A nanobody against the acidic face of SKP1-like protein 1A

A glutamate on a helix, held by an arginine and an alanine of a nanobody, marked an acidic site on SKP1-like protein 1A from Ipomoea. All structures here were computed, as were all effects on binding, and none was measured.

Target sequence: MSSSGANDGEKMVRLRTNDGEEFEVAESVAALSQTIKFVVEDSSMGENSVIPLPKVDGETLAKILEYCEVHTAAGKTNAEKKEFDQKFVEVEQAELYVLLTAADYLAISELKEKLVRRVVDMIKGKTPEEIRKTFNMENDLSPEEEEEIRNENPWAL

Starting nanobody, numbered sequentially along the chain: QVQLQESGGGLVQAGGSLRLSCAASGRTDGVRSIGWFRQAPGKEREFVATVRLNAPLFVYADFVKGRFTLSRDNAKNMVYLQMNSLKPEDTAVYYCGALEDELLGLRERYYDYWGQGTQVTVSS

This is the structural model for those sequences.
Amino acid sequence: MSSSGANDGEKMVRLRTNDGEEFEVAESVAALSQTIKFVVEDSSMGENSVIPLPKVDGETLAKILEYCEVHTAAGKTNAEKKEFDQKFVEVEQAELYVLLTAADYLAISELKEKLVRRVVDMIKGKTPEEIRKTFNMENDLSPEEEEEIRNENPWAL
Amino acid sequence: QVQLQESGGGLVQAGGSLRLSCAASGRTDGVRSIGWFRQAPGKEREFVATVRLNAPLFVYADFVKGRFTLSRDNAKNMVYLQMNSLKPEDTAVYYCGALEDELLGLRERYYDYWGQGTQVTVSS
């Protein structure tokens, strides 16, 4: 059996981000996203179709797909996955928000839960002003908006 | 230390094809990704394509438009860039870079090691 420099045999999914970068990834990896899984399972998708992801850029998708590949890889122990996850969420606050927004859009539930937990840890015991600083939010929140954030996020005190 | 050696560049007519190779040697057990970048005269090095070595994950720059295909041979520590339908604007020095223990790298600054480059020249 010849295998001349290509790893064939896995079904691949093609994704295009909002900045035009194209990803080719194993279907098993992409299927951690319920958003992508739904499109793939729809009978209208052709084998060379590109799935547009208008709400995520290439750099963000690359990070999310690395998470997905770690969590679908054969041979990764639970300890190795846990160590990866800890490093994955150790990012600057603005990036954490970008990742959370993308994980929500892509409907990757376990990743979203880990990112929410990290957000909670970062804002625990902080005032609304400190929370704005932590996430590089603009200083244009009204007092009503700050109260809404607090009310909608009771874990934030 | 990782050493990278590109090969397969040359002169080709527009519409032609070339296959570039990137051979990785040395302490390669930490290398997670191999990426191709190119640099035309007077320009910054720009991303072309990258691949995870131990997972089927490939990323291509917008300008590639399906003309280039990455493949790998992990047993030989080789990554190949098949370039088809070449255009004069593809003329550049092509570099492969290795990314160690990092997230998938779409930018030059993420890469830890670089090869010497191989010249690709596309004549009209």
């Amino acid at each position: 059996m010849s295998s001349s420099g290509a790893n064939d045999g896995e079904k691949m999914v093609r994704l295009r981000t909002n900045d035009g970068e194209e990803f080719e990834v194993a279907e098993s990896v992409a299927a951690l996203s319920q958003t992508i899984k739904f499109v793939v399972e729809d009978s209208s998708m052709g084998e060379n179709s590109v799935i547009p992801l208008p709400k995520v850029d290439g750099e963000t998708l690359a990070k999310i797909l690395e998470y997905c590949e770690v969590h679908t890889a054969a041979g990764k122990t639970n300890a190795e996955k846990k160590e990866f996850d800890q490093k994955f969420v150790e990012v600057e606050q603005a990036e954490l928000y970008v990742l959370l927004t993308a994980a929500d859009y892509l409907a990757i539930s376990e990743l979203k839960e880990k990112l929410v937990r990290r957000v909670v840890d970062m804002i625990k015991g902080k005032t609304p002003e400190e929370i704005r600083k932590t996430f590089n939010m603009e200083n244009d929140l009204s007092p009503e908006e700050e109260e809404e954030i607090r009310n909608e996020n009771p874990w934030a005190l | 230390q990782v050493q990278l050696q590109e090969s397969g560049g040359g002169l080709v007519q527009a519409g032609g094809s070339l296959r570039l190779s990137c051979a990785a040697s040395g302490r390669t057990d930490g290398v997670r990704s191999i990426g191709w970048f190119r640099q035309a005269p007077g320009k910054e090095r720009e991303f072309v394509a990258t691949v995870r070595l131990n997972a089927p994950l490939f990323v291509y720059a917008d300008f590639v438009k399906g003309r280039f295909t990455l493949s790998r041979d992990n047993a030989k520590n080789m990554v190949y860039l098949q370039m088809n339908s070449l255009k004069p604007e593809d003329t550049a020095v092509y570099y492969c870079g290795a990314l160690e223990d990092e997230l998938l790298g779409l930018r030059e600054r993420y890469y830890d090691y670089w090869g010497q480059g191989t010249q690709v020249t596309v004549s009209s």

That glutamate was the target's Glu69, met by Arg52 and Ala55 of CDR2. The binder's Phe58 and Tyr60 paired backbones with a target strand at Glu24 and Glu22, while CDR3 lay across helical Glu59, Ala62, Lys63 and Glu66. Each round mutated the template, the best binder so far.

The first round evaluated Ala55Ser with Gly105Ser, and the prediction was strongly favorable. Ser55 rested against the target's Glu69 as alanine had. Ser105 hydrogen-bonded to the target's Glu59, where glycine had made no steady contact. The binder's Leu103 also shifted from Glu66 onto Phe84 and Phe88, although Arg109 lost its salt bridge to Glu59. The new bond and hydrophobic contacts plausibly outweighed that loss, and both serines entered the template.

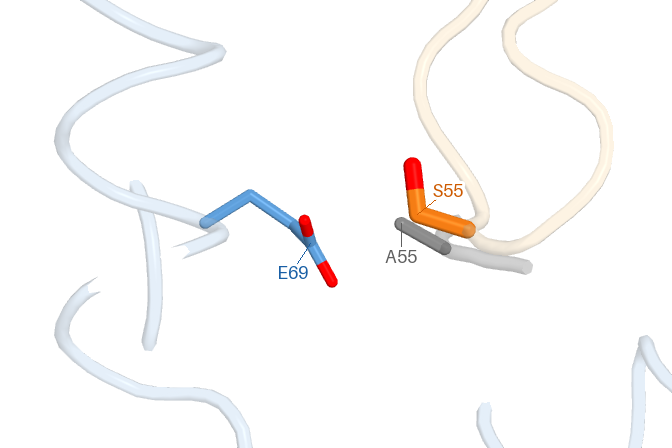
Ala55Ser beside Glu69, with the old side chain gray, the new one orange and target residues blue. In every panel, a dashed line is a polar contact in that particular model; some don't hold up in repeat predictions, and the text doesn't count them.

Leu103Ile was flagged for a predicted affinity gain. Isoleucine kept leucine's contacts with the target's Phe84 and Phe88 and added Lys63, while the binder's Leu106 settled onto Ala62. Branching nearer the backbone apparently suited this hydrophobic patch, even though Arg52 lost its salt bridge to Glu69. Ile103 was retained.

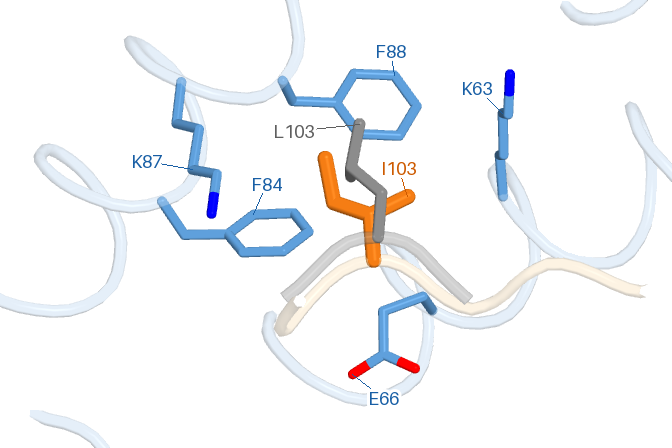
Leu103Ile with the target's Lys63, Glu66, Phe84, Lys87 and Phe88.

The computed outcome of Phe58Lys with Arg107Lys was a gain in binding. Lys58 gave up the ring's packing against the target's Glu24 but preserved the backbone hydrogen bond. Lys107 lay against Glu59 as arginine had. Added positive charge may have suited the acidic strand, but no new salt bridge explained the gain. Both lysines were carried forward.

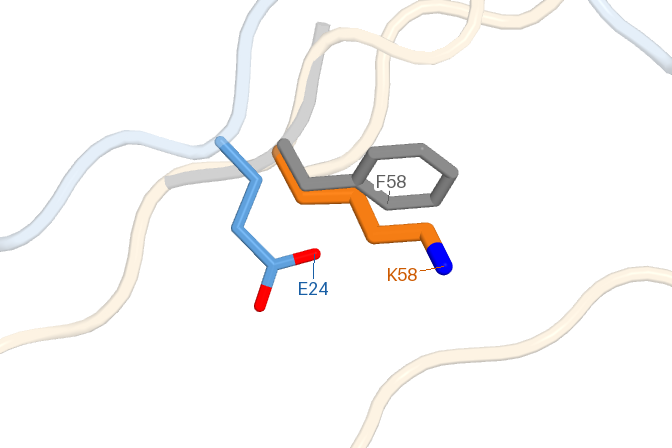
Phe58Lys beside the target's Glu24.

Asn54Tyr with Pro56Ala seemed not to matter for predicted binding. Neither residue at position 54 steadily touched the target, and alanine leaned on its Met12 as proline had, suggesting that the ring was dispensable. The template stood.

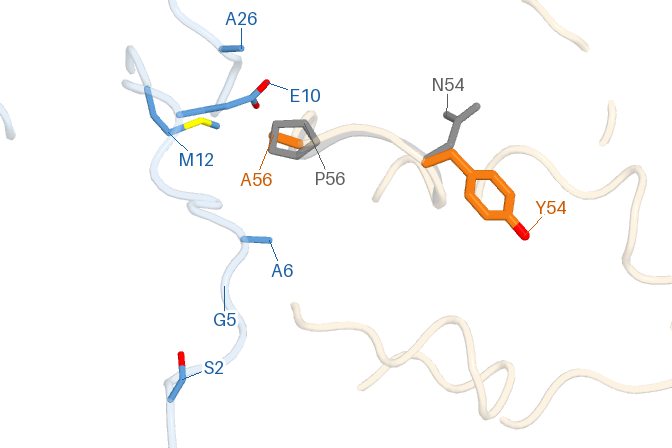
Pro56Ala and Asn54Tyr with target residues including Glu10, Met12 and Ala26.

Ser33Ala with Tyr110Arg drew a favorable prediction. Position 33 in CDR1 had no steady contact before or after. Tyr110 had only grazed the target's Glu59, whereas arginine formed a salt bridge with it, probably worth more than any repulsion from nearby Lys63. The binder's Arg32, Ile103 and Leu104 also closed against Glu66, while Asp101 lost a salt bridge to Lys87. The pair joined the template.

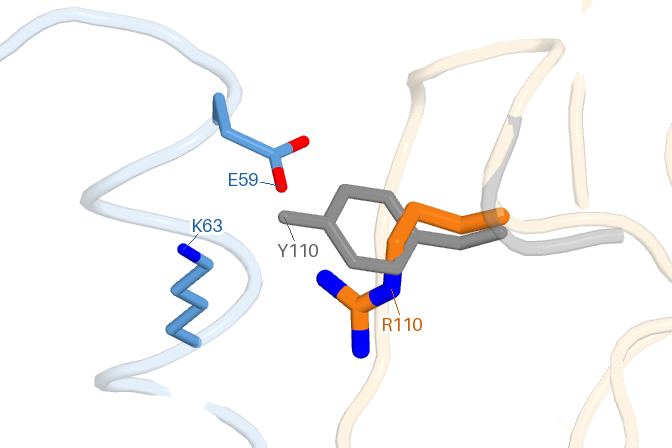
Tyr110Arg with the target's Glu59 and Lys63.

Ile103Glu with Leu104Lys was flagged for a large predicted affinity loss. Ile103 had touched the target's Lys63, Glu66, Phe84 and Phe88, and Leu104 had covered Ala62 and Glu66. The variant could not be placed reliably, so its contacts were unknown. Charged groups, costly to strip of water, probably suited these packing positions poorly. It was discarded.

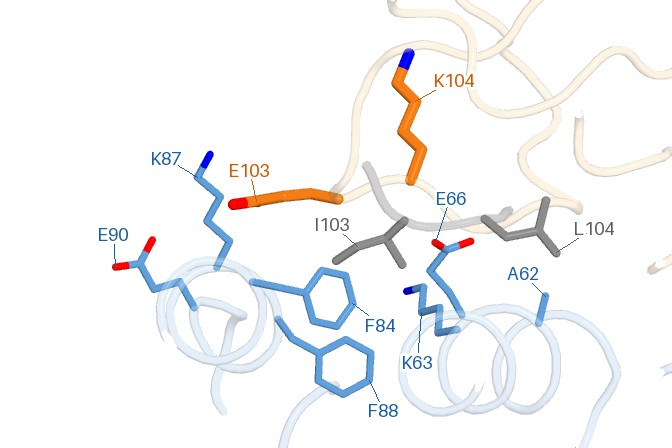
Ile103Glu and Leu104Lys laid onto the template's pose, with target residues including Ala62, Phe84 and Phe88.

The modelled outcome of Arg32Lys with Arg52Lys was no real change in binding. Lys32 abandoned arginine's salt bridge to the target's Glu66. Lys52 packed less than arginine but still bridged Glu66 and Glu69, so charge at position 52 appeared to suffice. The template kept both arginines.

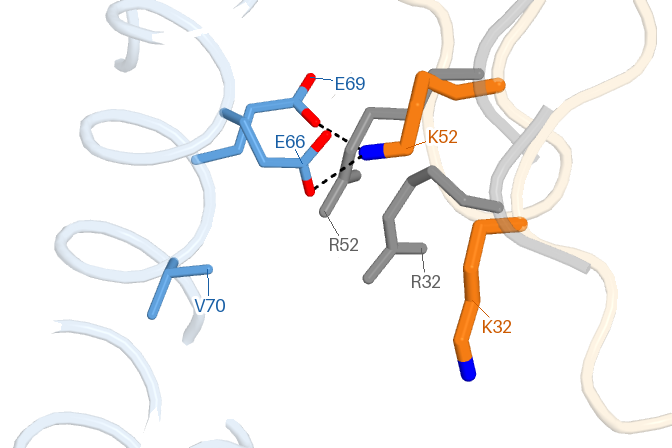
Arg52Lys and Arg32Lys with the target's Glu66, Glu69 and Val70.

Glu102Asp with Leu104Ile seemed to hurt predicted binding. The shorter Asp102 kept the salt bridge to the target's Lys87 but came near its Glu83, a like charge. Ile104 still covered Ala62 and Glu66, adding a backbone hydrogen bond, while the binder's Arg32 and Ile103 stopped packing against Glu66. Repulsion or altered loop shape could have been responsible, and neither mutation was kept.

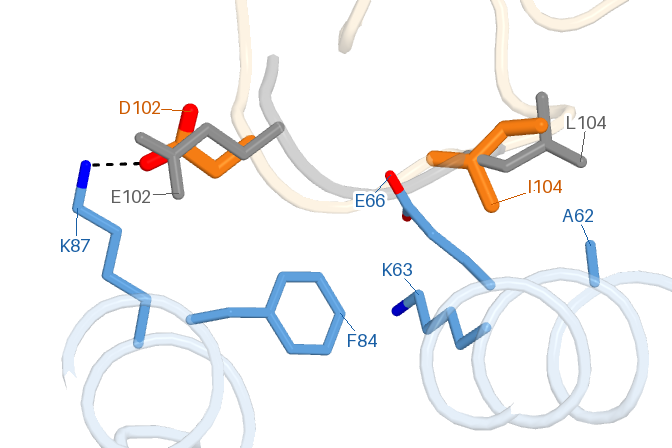
Leu104Ile and Glu102Asp with target residues including Ala62, Glu66 and Lys87.

Asn54Gln with Ser105Asn was evaluated next, and the prediction was strongly unfavorable. Position 54 remained out of steady contact. Asn105 lost serine's hydrogen bond and merely brushed the target's Glu59 and Lys63. The binder's Lys107 gained a salt bridge to Glu59, but Arg32 lost its own to Glu66. The longer amide probably fitted poorly where a small hydroxyl had served, and the pair was dropped.

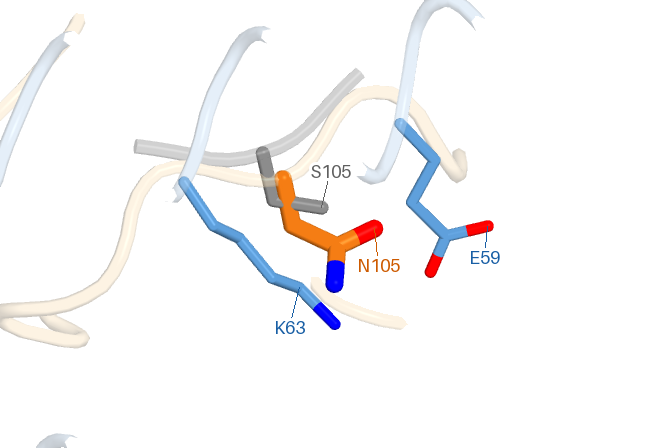
Ser105Asn with the target's Glu59 and Lys63.

Arg32Asn with Lys58Arg was flagged as leaving predicted affinity about the same. Asn32 replaced the salt bridge to the target's Glu66 with a hydrogen bond. Arg58 kept the backbone bond to Glu24, as expected of an interaction that needs no particular side chain. The template was unchanged.

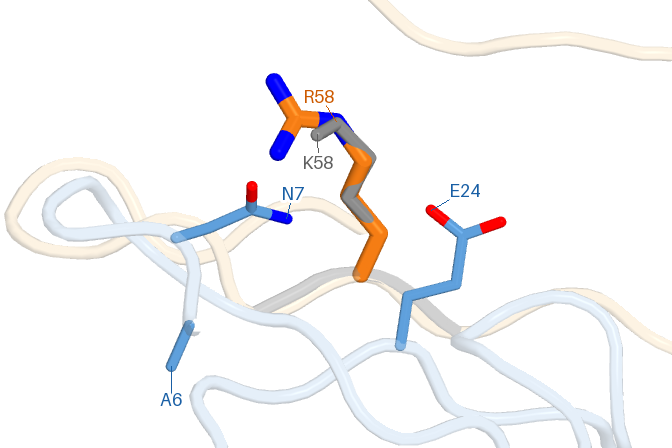
Lys58Arg with the target's Ala6, Asn7 and Glu24.

The computed outcome of Asn54Asp with Leu106Val was a loss of binding. Valine retained leucine's contacts with the target's Glu21 and Glu59, backbone hydrogen bond included, but no longer reached Gly58 or Ala62. The binder's Arg32 also let go of Glu66. Lost packing was a likely cause, although Asp54, without steady contacts, added negative charge near an acidic target. Both were set aside.

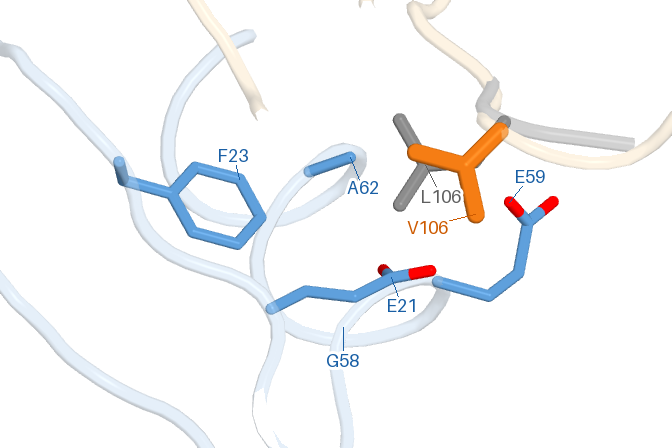
Leu106Val with the target's Glu21, Phe23, Gly58, Glu59 and Ala62.

Arg52Lys with Asn54Gln seemed to make little difference to predicted binding. Lysine again bridged the target's Glu66 and Glu69, and Gln54 found no steady partner. The template stood, and this tolerance of glutamine pointed to Ser105Asn as the source of the earlier large loss.

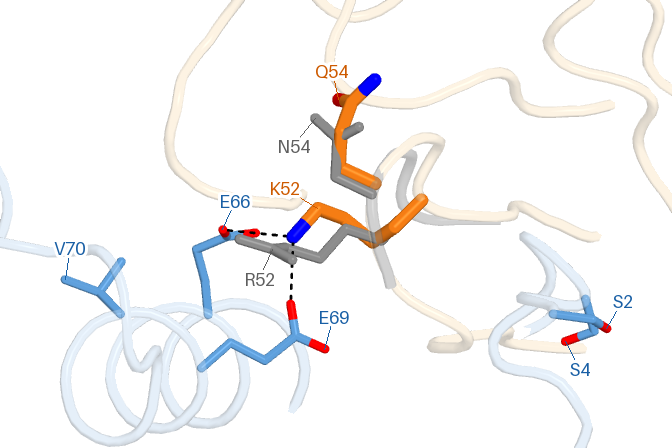
Arg52Lys and Asn54Gln with target residues including Glu66, Glu69 and Val70.

For Glu102Val with Ser105Asp, the computed call was strongly unfavorable. Valine gave up the salt bridge to the target's Lys87 and hardly reached Glu66. Asp105 set a negative charge beside Glu59 in place of serine's hydrogen bond, probably turning attraction into repulsion. The variant was rejected.

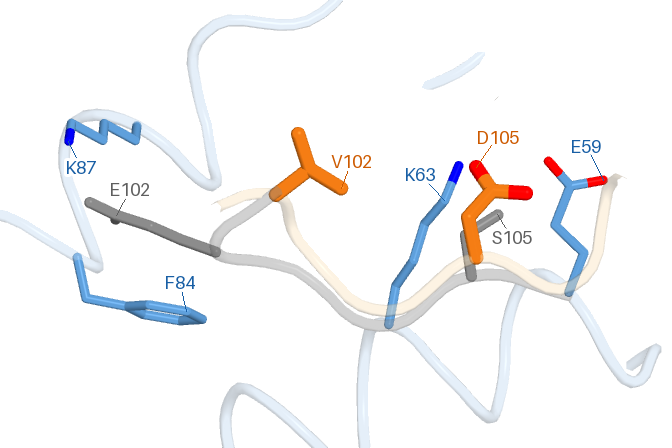
Glu102Val and Ser105Asp with the target's Glu59, Lys63, Phe84 and Lys87.

Arg52Asn with Leu104Trp was flagged for a large predicted affinity loss. Short, neutral Asn52 lost the salt bridges to the target's Glu66 and Glu69, and the binder's Ser55 lost a hydrogen bond it had by then formed with Glu69. Trp104 still covered Ala62 and Glu66, adding a backbone bond. The missing charge was the likelier cause, though tryptophan's bulk could not be excluded. Neither was kept.

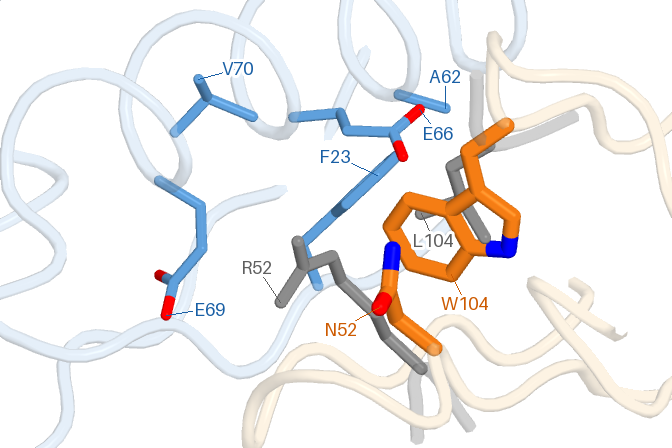
Leu104Trp and Arg52Asn with target residues including Ala62, Glu66 and Glu69.

The modelled outcome of Glu102His was no real change in binding. Histidine surrendered the salt bridge to the target's Lys87 and only skimmed Lys63, while the binder's Asp101 and Ile103 took up contact with Lys87. The bridge thus appeared replaceable, which cast suspicion on Asp105 more than Val102 in their joint loss. Glu102 stayed.

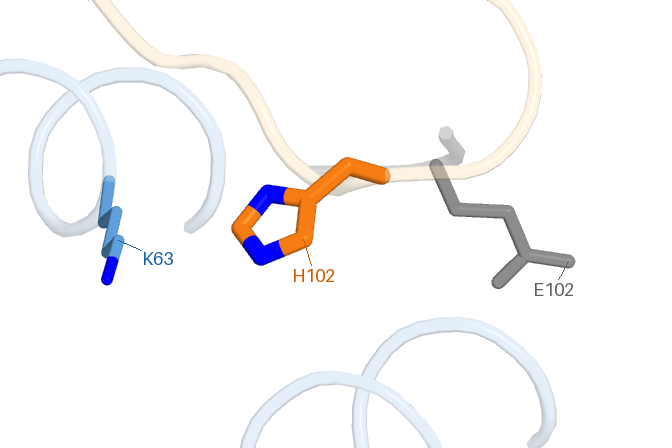
Glu102His near the target's Lys63, with the template laid onto the new pose.

Arg32Asn with Arg52Lys seemed not to matter for predicted binding. Asn32 traded its predecessor's salt bridge for a hydrogen bond to the target's Glu66, and Lys52 preserved the bridges to Glu66 and Glu69, again suggesting that position 52 was the more important charge. The template stood.

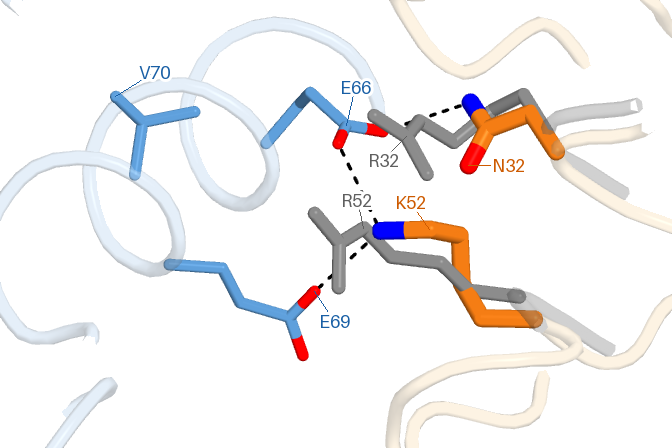
Arg52Lys and Arg32Asn with the target's Glu66, Glu69 and Val70.

The best design overall came from the fifth round and carried Ser33Ala, Ala55Ser, Phe58Lys, Leu103Ile, Gly105Ser, Arg107Lys and Tyr110Arg. Its interface was modelled with confidence, and its predicted binding was far better than that of the starting nanobody.

Final sequence: QVQLQESGGGLVQAGGSLRLSCAASGRTDGVRAIGWFRQAPGKEREFVATVRLNSPLKVYADFVKGRFTLSRDNAKNMVYLQMNSLKPEDTAVYYCGALEDEILSLKERRYDYWGQGTQVTVSS

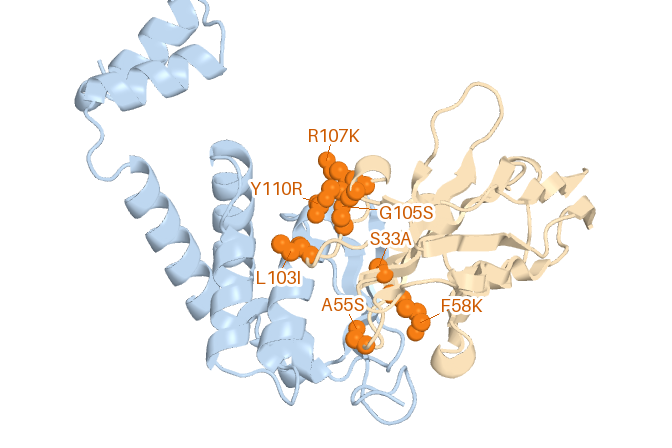
The final complex, target pale blue and binder pale orange, with side chains that differ from the start as orange spheres.

The predictions favored a binder with hydrophobic CDR3 side chains flanked by partners for the target's glutamates. Isoleucine at binder position 103 suited Phe84 and Phe88, and leucines at 104 and 106 covered Ala62 and Gly58. The target's Glu59 was best met by a small hydroxyl at 105 and an arginine at 110, and its Glu66 and Glu69 by arginine or lysine at 52. Backbone pairing at binder positions 58 and 60 persisted along the target strand, while 32, 54, 56 and 102 tolerated some substitutions.

The changes to avoid, each seen only alongside another mutation, were charges at binder positions 103 and 104, a differently shaped side chain at 104, an amide or acid at 105, a shorter side chain at 106, and loss of the positive charge at 52.